# Nanobody mutations at an acidic site on a HEPN domain protein

The site on the HEPN domain-containing protein from Sulfobacillus thermosulfidooxidans posed a mixed chemical problem. Its helices and loops placed many carboxylates among nonpolar side chains and a few arginines, so a binder had to cover greasy surface without stranding charges away from water. All effects on binding described here were estimated from modeled structures, and none was tested by experiment.

Target sequence: MRERFSMNDPVKMWRAYAQEDLDVARHAVSVGWLNSACFHAQQCGEKWLKALLTYYGQPVPRSHDLDYLADLVEPFAKNVGDIREATLVLTEYAVSSRYPSPLEIDVDEAAQAVSYAQQIQEWAEVHLARSAD

Starting nanobody: DVQLVESGGGLVQPGGSLRLSCAASGDISGIFTMGWYRQAPGKQRELVATISSSDRIAYADSVKGRFTISRDNAKNTVYLQMNSLRPEDTAVYYCNAMKRISDDNIALYWGQGTLVTVSS

The two are predicted to dock like this:
Amino acid sequence: MRERFSMNDPVKMWRAYAQEDLDVARHAVSVGWLNSACFHAQQCGEKWLKALLTYYGQPVPRSHDLDYLADLVEPFAKNVGDIREATLVLTEYAVSSRYPSPLEIDVDEAAQAVSYAQQIQEWAEVHLARSAD
Amino acid sequence: DVQLVESGGGLVQPGGSLRLSCAASGDISGIFTMGWYRQAPGKQRELVATISSSDRIAYADSVKGRFTISRDNAKNTVYLQMNSLRPEDTAVYYCNAMKRISDDNIALYWGQGTLVTVSS
Repeated sequence: MRERFSMNDPVKMWRAYAQEDLDVARHAVSVGWLNSACFHAQQCGEKWLKALLTYYGQPVPRSHDLDYLADLVEPFAKNVGDIREATLVLTEYAVSSRYPSPLEIDVDEAAQAVSYAQQIQEWAEVHLARSAD
Repeated sequence: DVQLVESGGGLVQPGGSLRLSCAASGDISGIFTMGWYRQAPGKQRELVATISSSDRIAYADSVKGRFTISRDNAKNTVYLQMNSLRPEDTAVYYCNAMKRISDDNIALYWGQGTLVTVSS
């Protein structure tokens, strides 16, 4: 008999954590915590890409580079081009800056980051919806 | 450990062109993305353009079709060709770079900025 399931289904765990990050990012925008909003938007995108790597039985690197993670997913997924802008832009927000930034994030940038995370989530959910739920 | 030096800013008339350069030096191994941000007086920062080591590019909607980002790997330099300049492009333009330090650690570096003024 094949392995039927585990209460710690890794794909389900990645999805749950990614959704939590998106919810936190949206709330952070609403209360003006703009750096946190961007960080959690990046984390949402990262966890969705890692969910897909896990779903496709691929190694999950510790990378925070979303464009690179999308490259690893691309052989198994369709329409990765739809999220390339999102992955390229969001990656900056994974940074723990070692030097002061001369530039502050504003609400419009944070809202765009959340929108990019939503785009990655919607794209990824299409691919997981084909699975044997 | 990474230094970014911008050049090419200046005063230009509407409709004119400028080319910005950003030269990276120091411990540049591991840089995987470089790009340009700008901040106009009294405004917040805006991503202008970014280019990855795989030549993937993103532009702000406000500059698409007018600005072109490119890279010269031999010189470790990124360029921003700015055409059809408008007064709303007036800003300090900052180069940045992302460098992979370890598997799960990315550092971000900024240049000092170069002023572009578009005025008749």

Residues were numbered sequentially along each chain, not by an antibody scheme. Each variant was built on and compared with the incumbent, the best design up to that point.

## The CDR loops along the target helices

The CDR2 mutation S52N was predicted to boost binding. The serine had only grazed target D67 and L88, whereas the asparagine formed a hydrogen bond with D67 and rested against L88. Its longer side chain probably brought a donor within reach of the carboxylate. Binder R45 also gained a hydrogen bond to the backbone of target L103, and the variant became the incumbent.

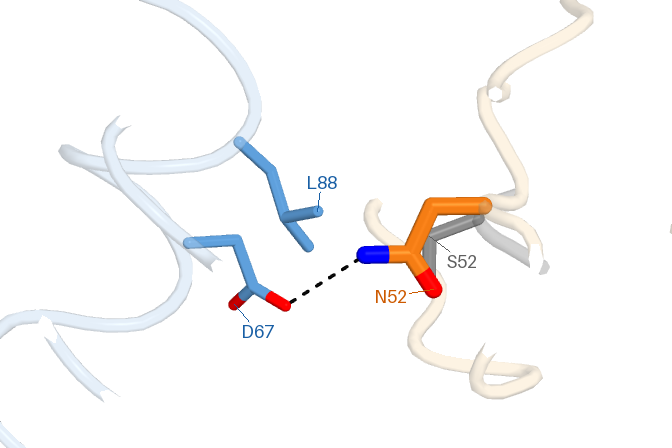
S52N is shown with target D67 and L88, with the old side chain in gray, the new one in orange and target residues in blue. These views use one predicted model apiece and draw its polar contacts as dashes; the text goes by what most predictions agree on, which may be fewer bonds.

Combining F32L in CDR1 with I101L in CDR3 was predicted to diminish binding sharply. The phenyl ring had lain against target D65 and T91, but the smaller leucine scarcely reached D65. Binder position 101 stayed at the fringe of target R98. Loss of the ring's coverage was a plausible cause, although this variant could not separate the mutations.

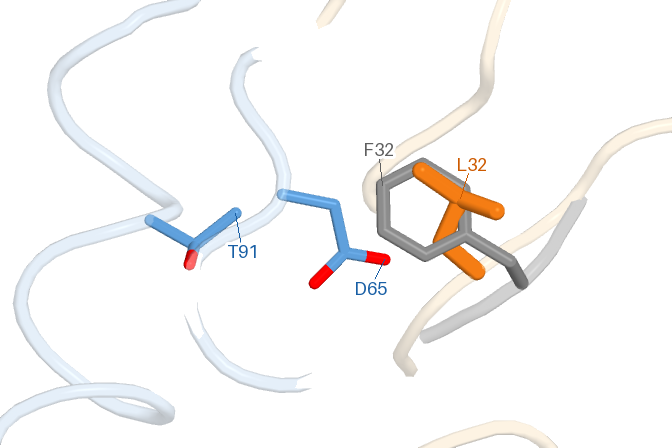
F32L is shown beside target D65 and T91.

The CDR3 pair M98L and D104E boosted predicted binding and was carried forward. Leucine retained the methionine's contacts with target T91 and E92 but gave up V95. Glutamate, like the aspartate before it, formed a salt bridge with target R62 and a backbone hydrogen bond to target H64. Elsewhere, binder T50 gained contact with target L88, while binder R56 shifted from that leucine toward target D67. These modest changes did not clearly explain the gain.

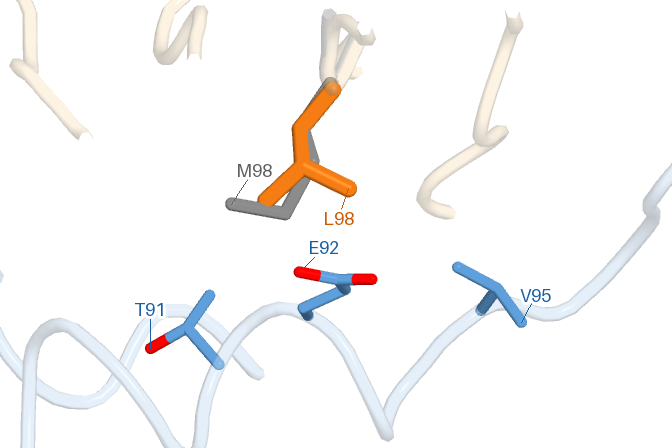
M98L is shown with target T91, E92 and V95.

For F32P, the prediction was greatly diminished binding. Proline lost target T91 and only brushed D65, and the salt bridge from binder R100 to that aspartate disappeared. A new bridge between binder K64 and target E85 evidently did not compensate. Proline lacks the reach of a phenyl ring and may also have constrained the CDR1 backbone.

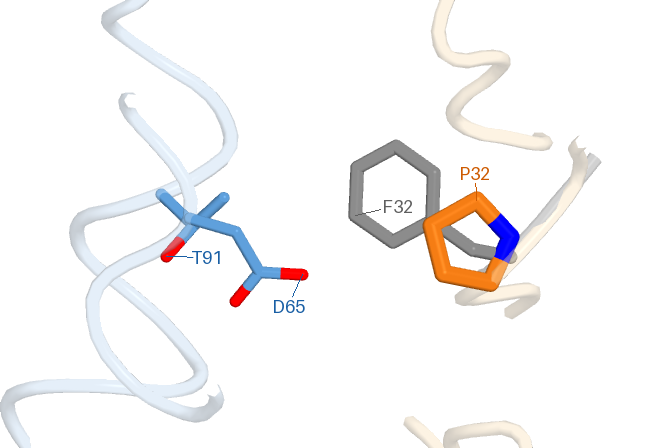
F32P is shown next to target D65 and T91.

R56P in CDR2 was predicted to diminish binding severely. The arginine had formed salt bridges with target D67 and D71, despite lying against the like-charged target R84. The variant could not be placed reliably on the target, so its contacts were unknown. Removing a positive charge from between these acids was a likely cost.

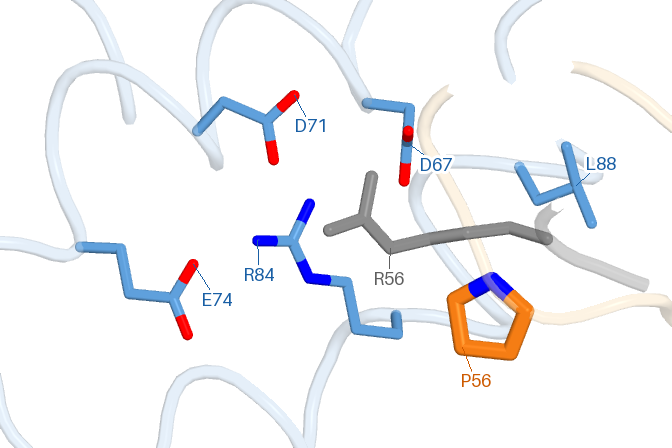
R56P is shown with target D67, D71 and R84, with the variant overlaid on the earlier design's pose.

## CDR3 and the surface around target E92

A variant carrying D55G in CDR2 and I106R in CDR3 was predicted to diminish binding greatly. Neither residue at binder position 55 engaged the target steadily. The arginine kept the isoleucine's contacts with target H64 and V95 and added A94. However, binder Y37 lost its hydrogen bond and packing with target E92, and binder F32 lost target T91, even as binder N96 gained a hydrogen bond to E92. The long, charged side chain may have unsettled its neighbors, or the glycine may have loosened CDR2.

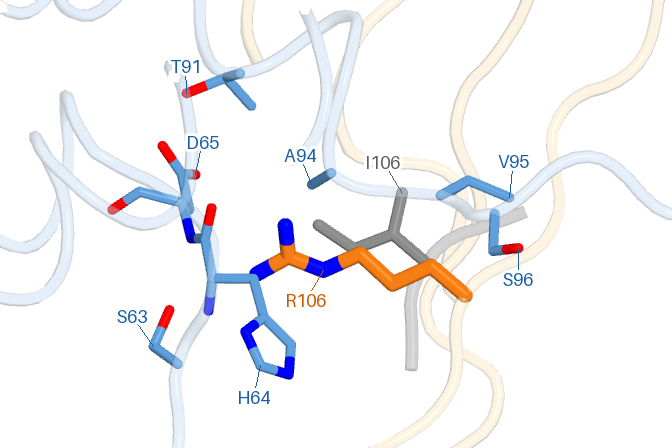
I106R is shown among target H64, A94, V95 and nearby residues.

Together, L98F and I106L sharply diminished predicted binding. Phenylalanine still met target E92 but lost T91, while the new leucine touched target H64 and V95 as isoleucine had. So small a change in contacts did not account for so large a penalty. A poor fit of the rigid ring or of the differently branched leucine was possible.

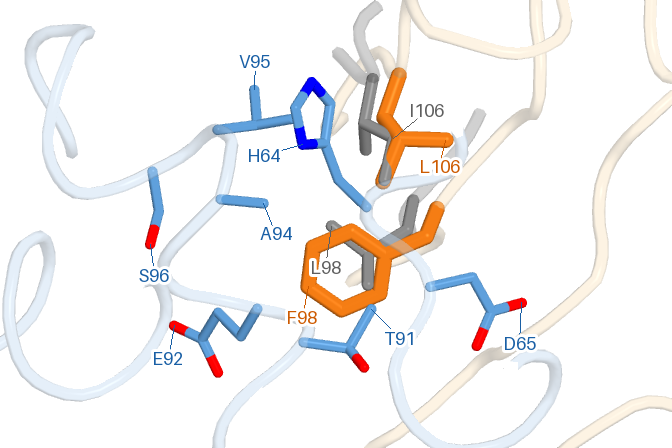
L98F and I106L are shown with target H64, T91, E92 and V95.

F32T with L98E was predicted to diminish binding by a wide margin. Threonine made no lasting contact where the ring had covered target D65 and T91, and binder R100 lost its salt bridge to D65. The glutamate lost target T91 and set a negative charge beside target E92, where leucine had been neutral. Lost packing and charge repulsion could each have contributed.

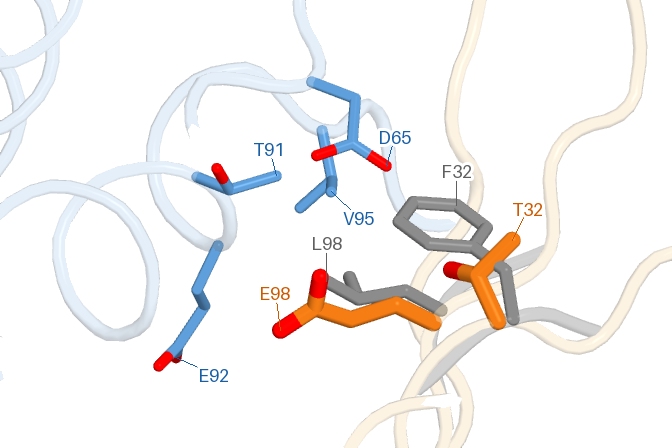
F32T and L98E are shown with target D65, T91, E92 and V95.

## CDR2 and the flank of CDR3

I57V in CDR2 and N105V in CDR3 left predicted binding essentially unchanged, and the incumbent stayed. Binder position 57 skimmed target L88 with either side chain, and position 105 went from no stable contact to a glancing one with target S96. Both appeared too peripheral for these substitutions to matter much.

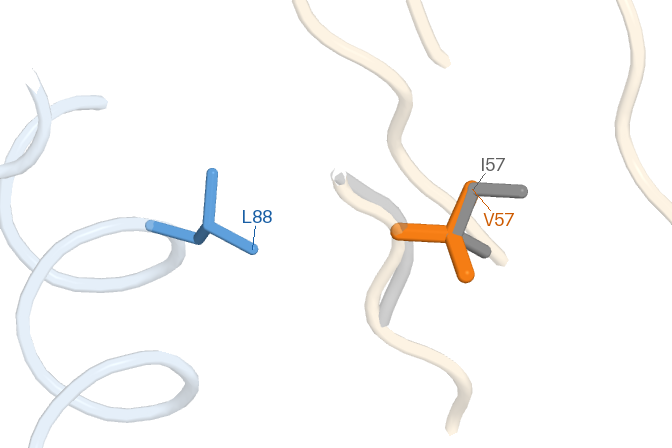
I57V from the paired variant is shown beside target L88.

On its own, I57V also made no appreciable difference to predicted binding and was not retained. Valine, like isoleucine, hardly reached target L88. As in the preceding variant, binder R45 lost its salt bridge to target E92 and gained contact with target I105, suggesting that this bridge was dispensable.

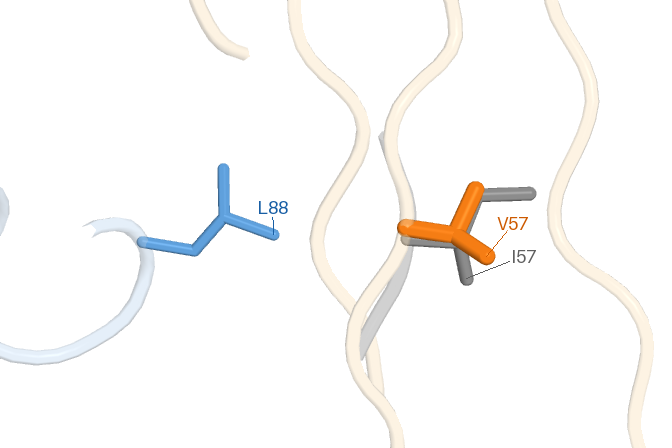
The single mutation I57V is shown beside target L88.

Pairing N52I with L108F was predicted to diminish binding drastically. In the incumbent, the asparagine had hydrogen-bonded to target D67 and touched L88, while the leucine had met target V95. No dependable bound arrangement emerged for the variant. An isoleucine side chain cannot donate a hydrogen bond, which offered one explanation, but the bulkier ring at binder position 108 could also have been responsible.

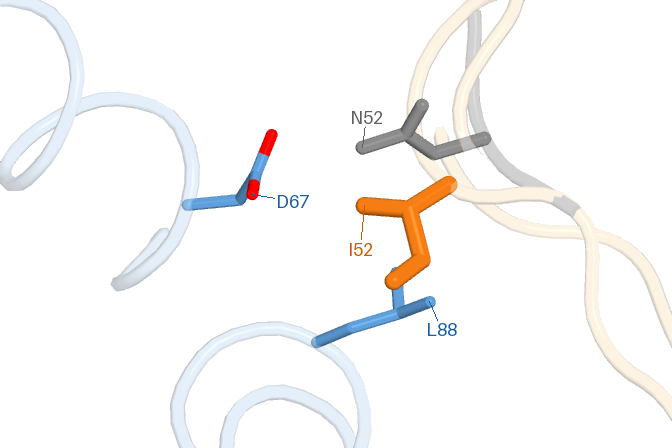
N52I is shown with target D67 and L88, with the variant superimposed on the earlier design's pose.

The CDR2 mutations S54I and R56L strongly diminished predicted binding. The serine had made no consistent target contact, whereas the arginine had paired with target D67 and D71. This variant's placement was also uncertain. Leucine cannot form salt bridges, so the result agreed with R56P in pointing to a need for the arginine, though S54I may have shared the blame.

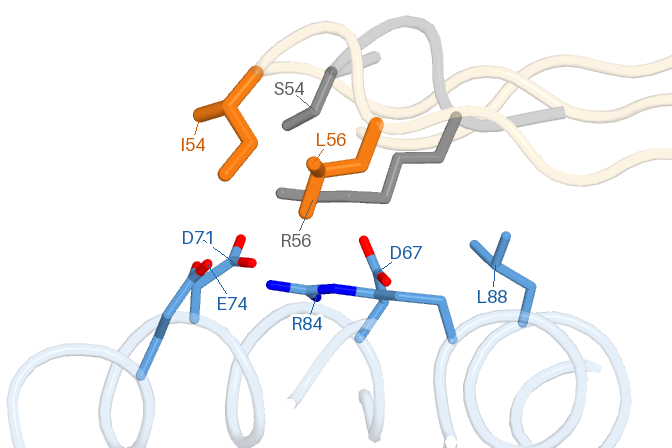
S54I and R56L are shown near target D67, D71, R84 and L88.

## CDR1 and the surrounding loop contacts

F32L alone was predicted to diminish binding. Leucine again lost target T91 and only grazed D65, and the salt bridges from binder R100 to target D65 and from binder R45 to target E92 disappeared. Nonpolar character alone therefore seemed insufficient at this position. The penalty was milder than when I101L accompanied it, suggesting that the CDR3 mutation had added a cost.

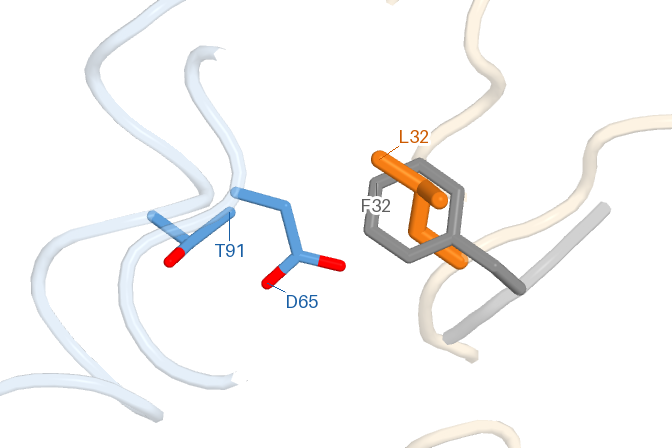
The single mutation F32L is shown with target D65 and T91.

With E104G and Y109R in CDR3, predicted binding held about level, and the incumbent was kept. Glycine gave up the salt bridge to target R62 and the backbone hydrogen bond to target H64. The arginine reached target Y99, where tyrosine had made no steady contact, but approached the positive charge of target R98. Either the lost bridge was worth little, as is common for water-exposed ion pairs, or the mutations offset each other.

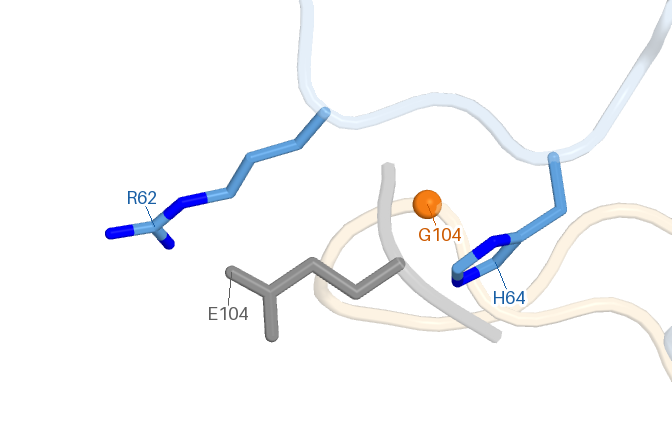
E104G is shown with target R62 and H64.

A58Y in CDR2, together with L108M in CDR3, was predicted to boost binding, and this variant became the incumbent. Alanine had scarcely reached target E85, L88 and V89, whereas tyrosine lay against each of them. Methionine preserved the leucine's contact with target V95. Among nearby shifts, binder N96 gained a hydrogen bond to target E92 as binder R45 lost its bridge there. A broad ring covering nonpolar helix surface was the most visible explanation, but neither mutation was tested alone.

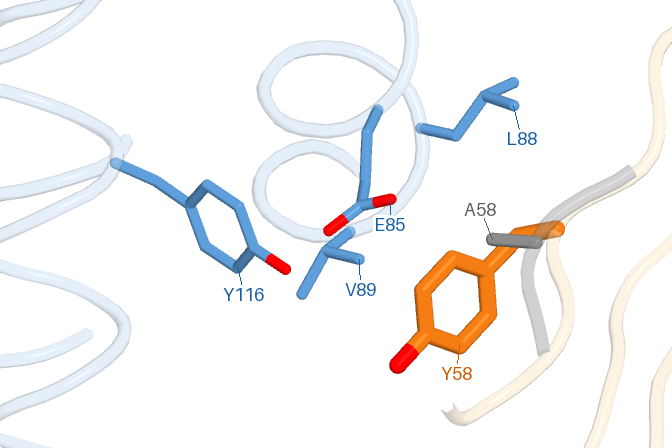
A58Y is shown with target E85, L88, V89 and Y116.

I106M was predicted to leave binding much the same and was not adopted. Methionine reproduced the isoleucine's contacts with target H64 and A94 and kept the main-chain hydrogen bond with target S96, although binder A107 lost touch with target Y99. A flexible, nonpolar side chain apparently served about equally well here.

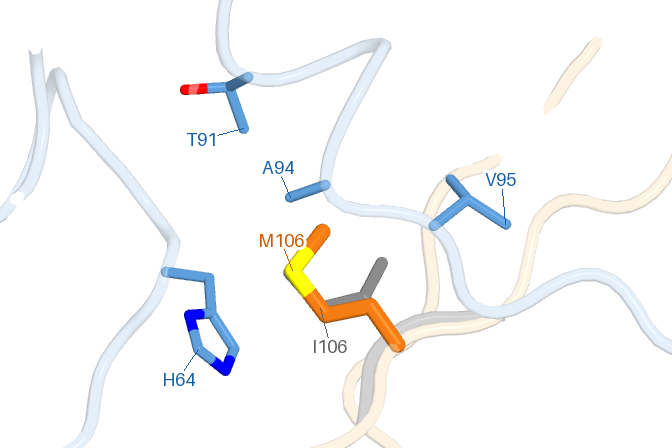
I106M is shown with target H64, T91, A94 and V95.

## The interface as a whole

The best design carried S52N, A58Y, M98L, D104E and L108M, which together were predicted to boost binding greatly over the starting nanobody. Its interface was modeled with confidence.

Final nanobody: DVQLVESGGGLVQPGGSLRLSCAASGDISGIFTMGWYRQAPGKQRELVATINSSDRIYYADSVKGRFTISRDNAKNTVYLQMNSLRPEDTAVYYCNALKRISDENIAMYWGQGTLVTVSS

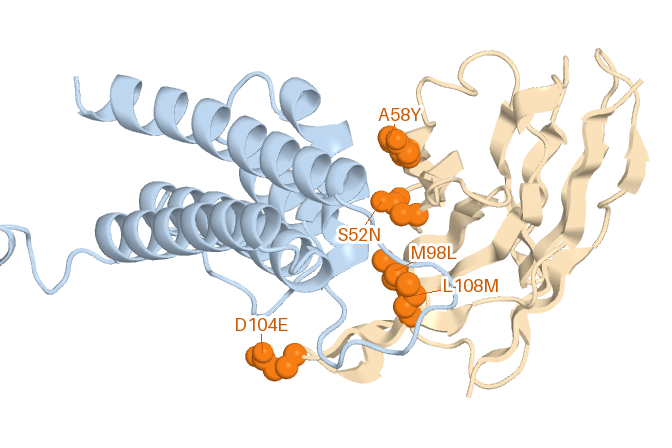
The whole final complex is shown with the target in pale blue, the binder in pale orange and the side chains that differ from the start as orange spheres.

The predictions favored a binder that gave the target's acids polar or positive partners: asparagine at position 52 for target D67, arginine at 56 for target D67 and D71, and arginine at 100 for target D65. They also favored phenylalanine at binder position 32, over target D65 and T91. Tyrosine at binder position 58, across target E85, L88 and V89, and leucine at 98, against target T91 and E92, both appeared in improved variants, though each arrived with a second mutation. Isoleucine or methionine suited binder position 106, and methionine at 108 maintained contact with target V95. The binder's framework residues Y37, R45 and W110 gathered around target L103 but, like binder R100, were never varied.

The predictions argued against shrinking binder F32 or replacing R56 with proline or, less certainly, leucine. Evidence from paired mutations also counted against isoleucine at binder position 52, an acid or aromatic ring at 98, arginine or leucine at 106, and phenylalanine at 108. Binder positions 57, 104, 105 and 109 appeared more tolerant. Overall, the modeled target preferred aromatic cover on its helices, well-fitted nonpolar side chains from CDR3, and hydrogen-bond donors or positive charges facing its carboxylates.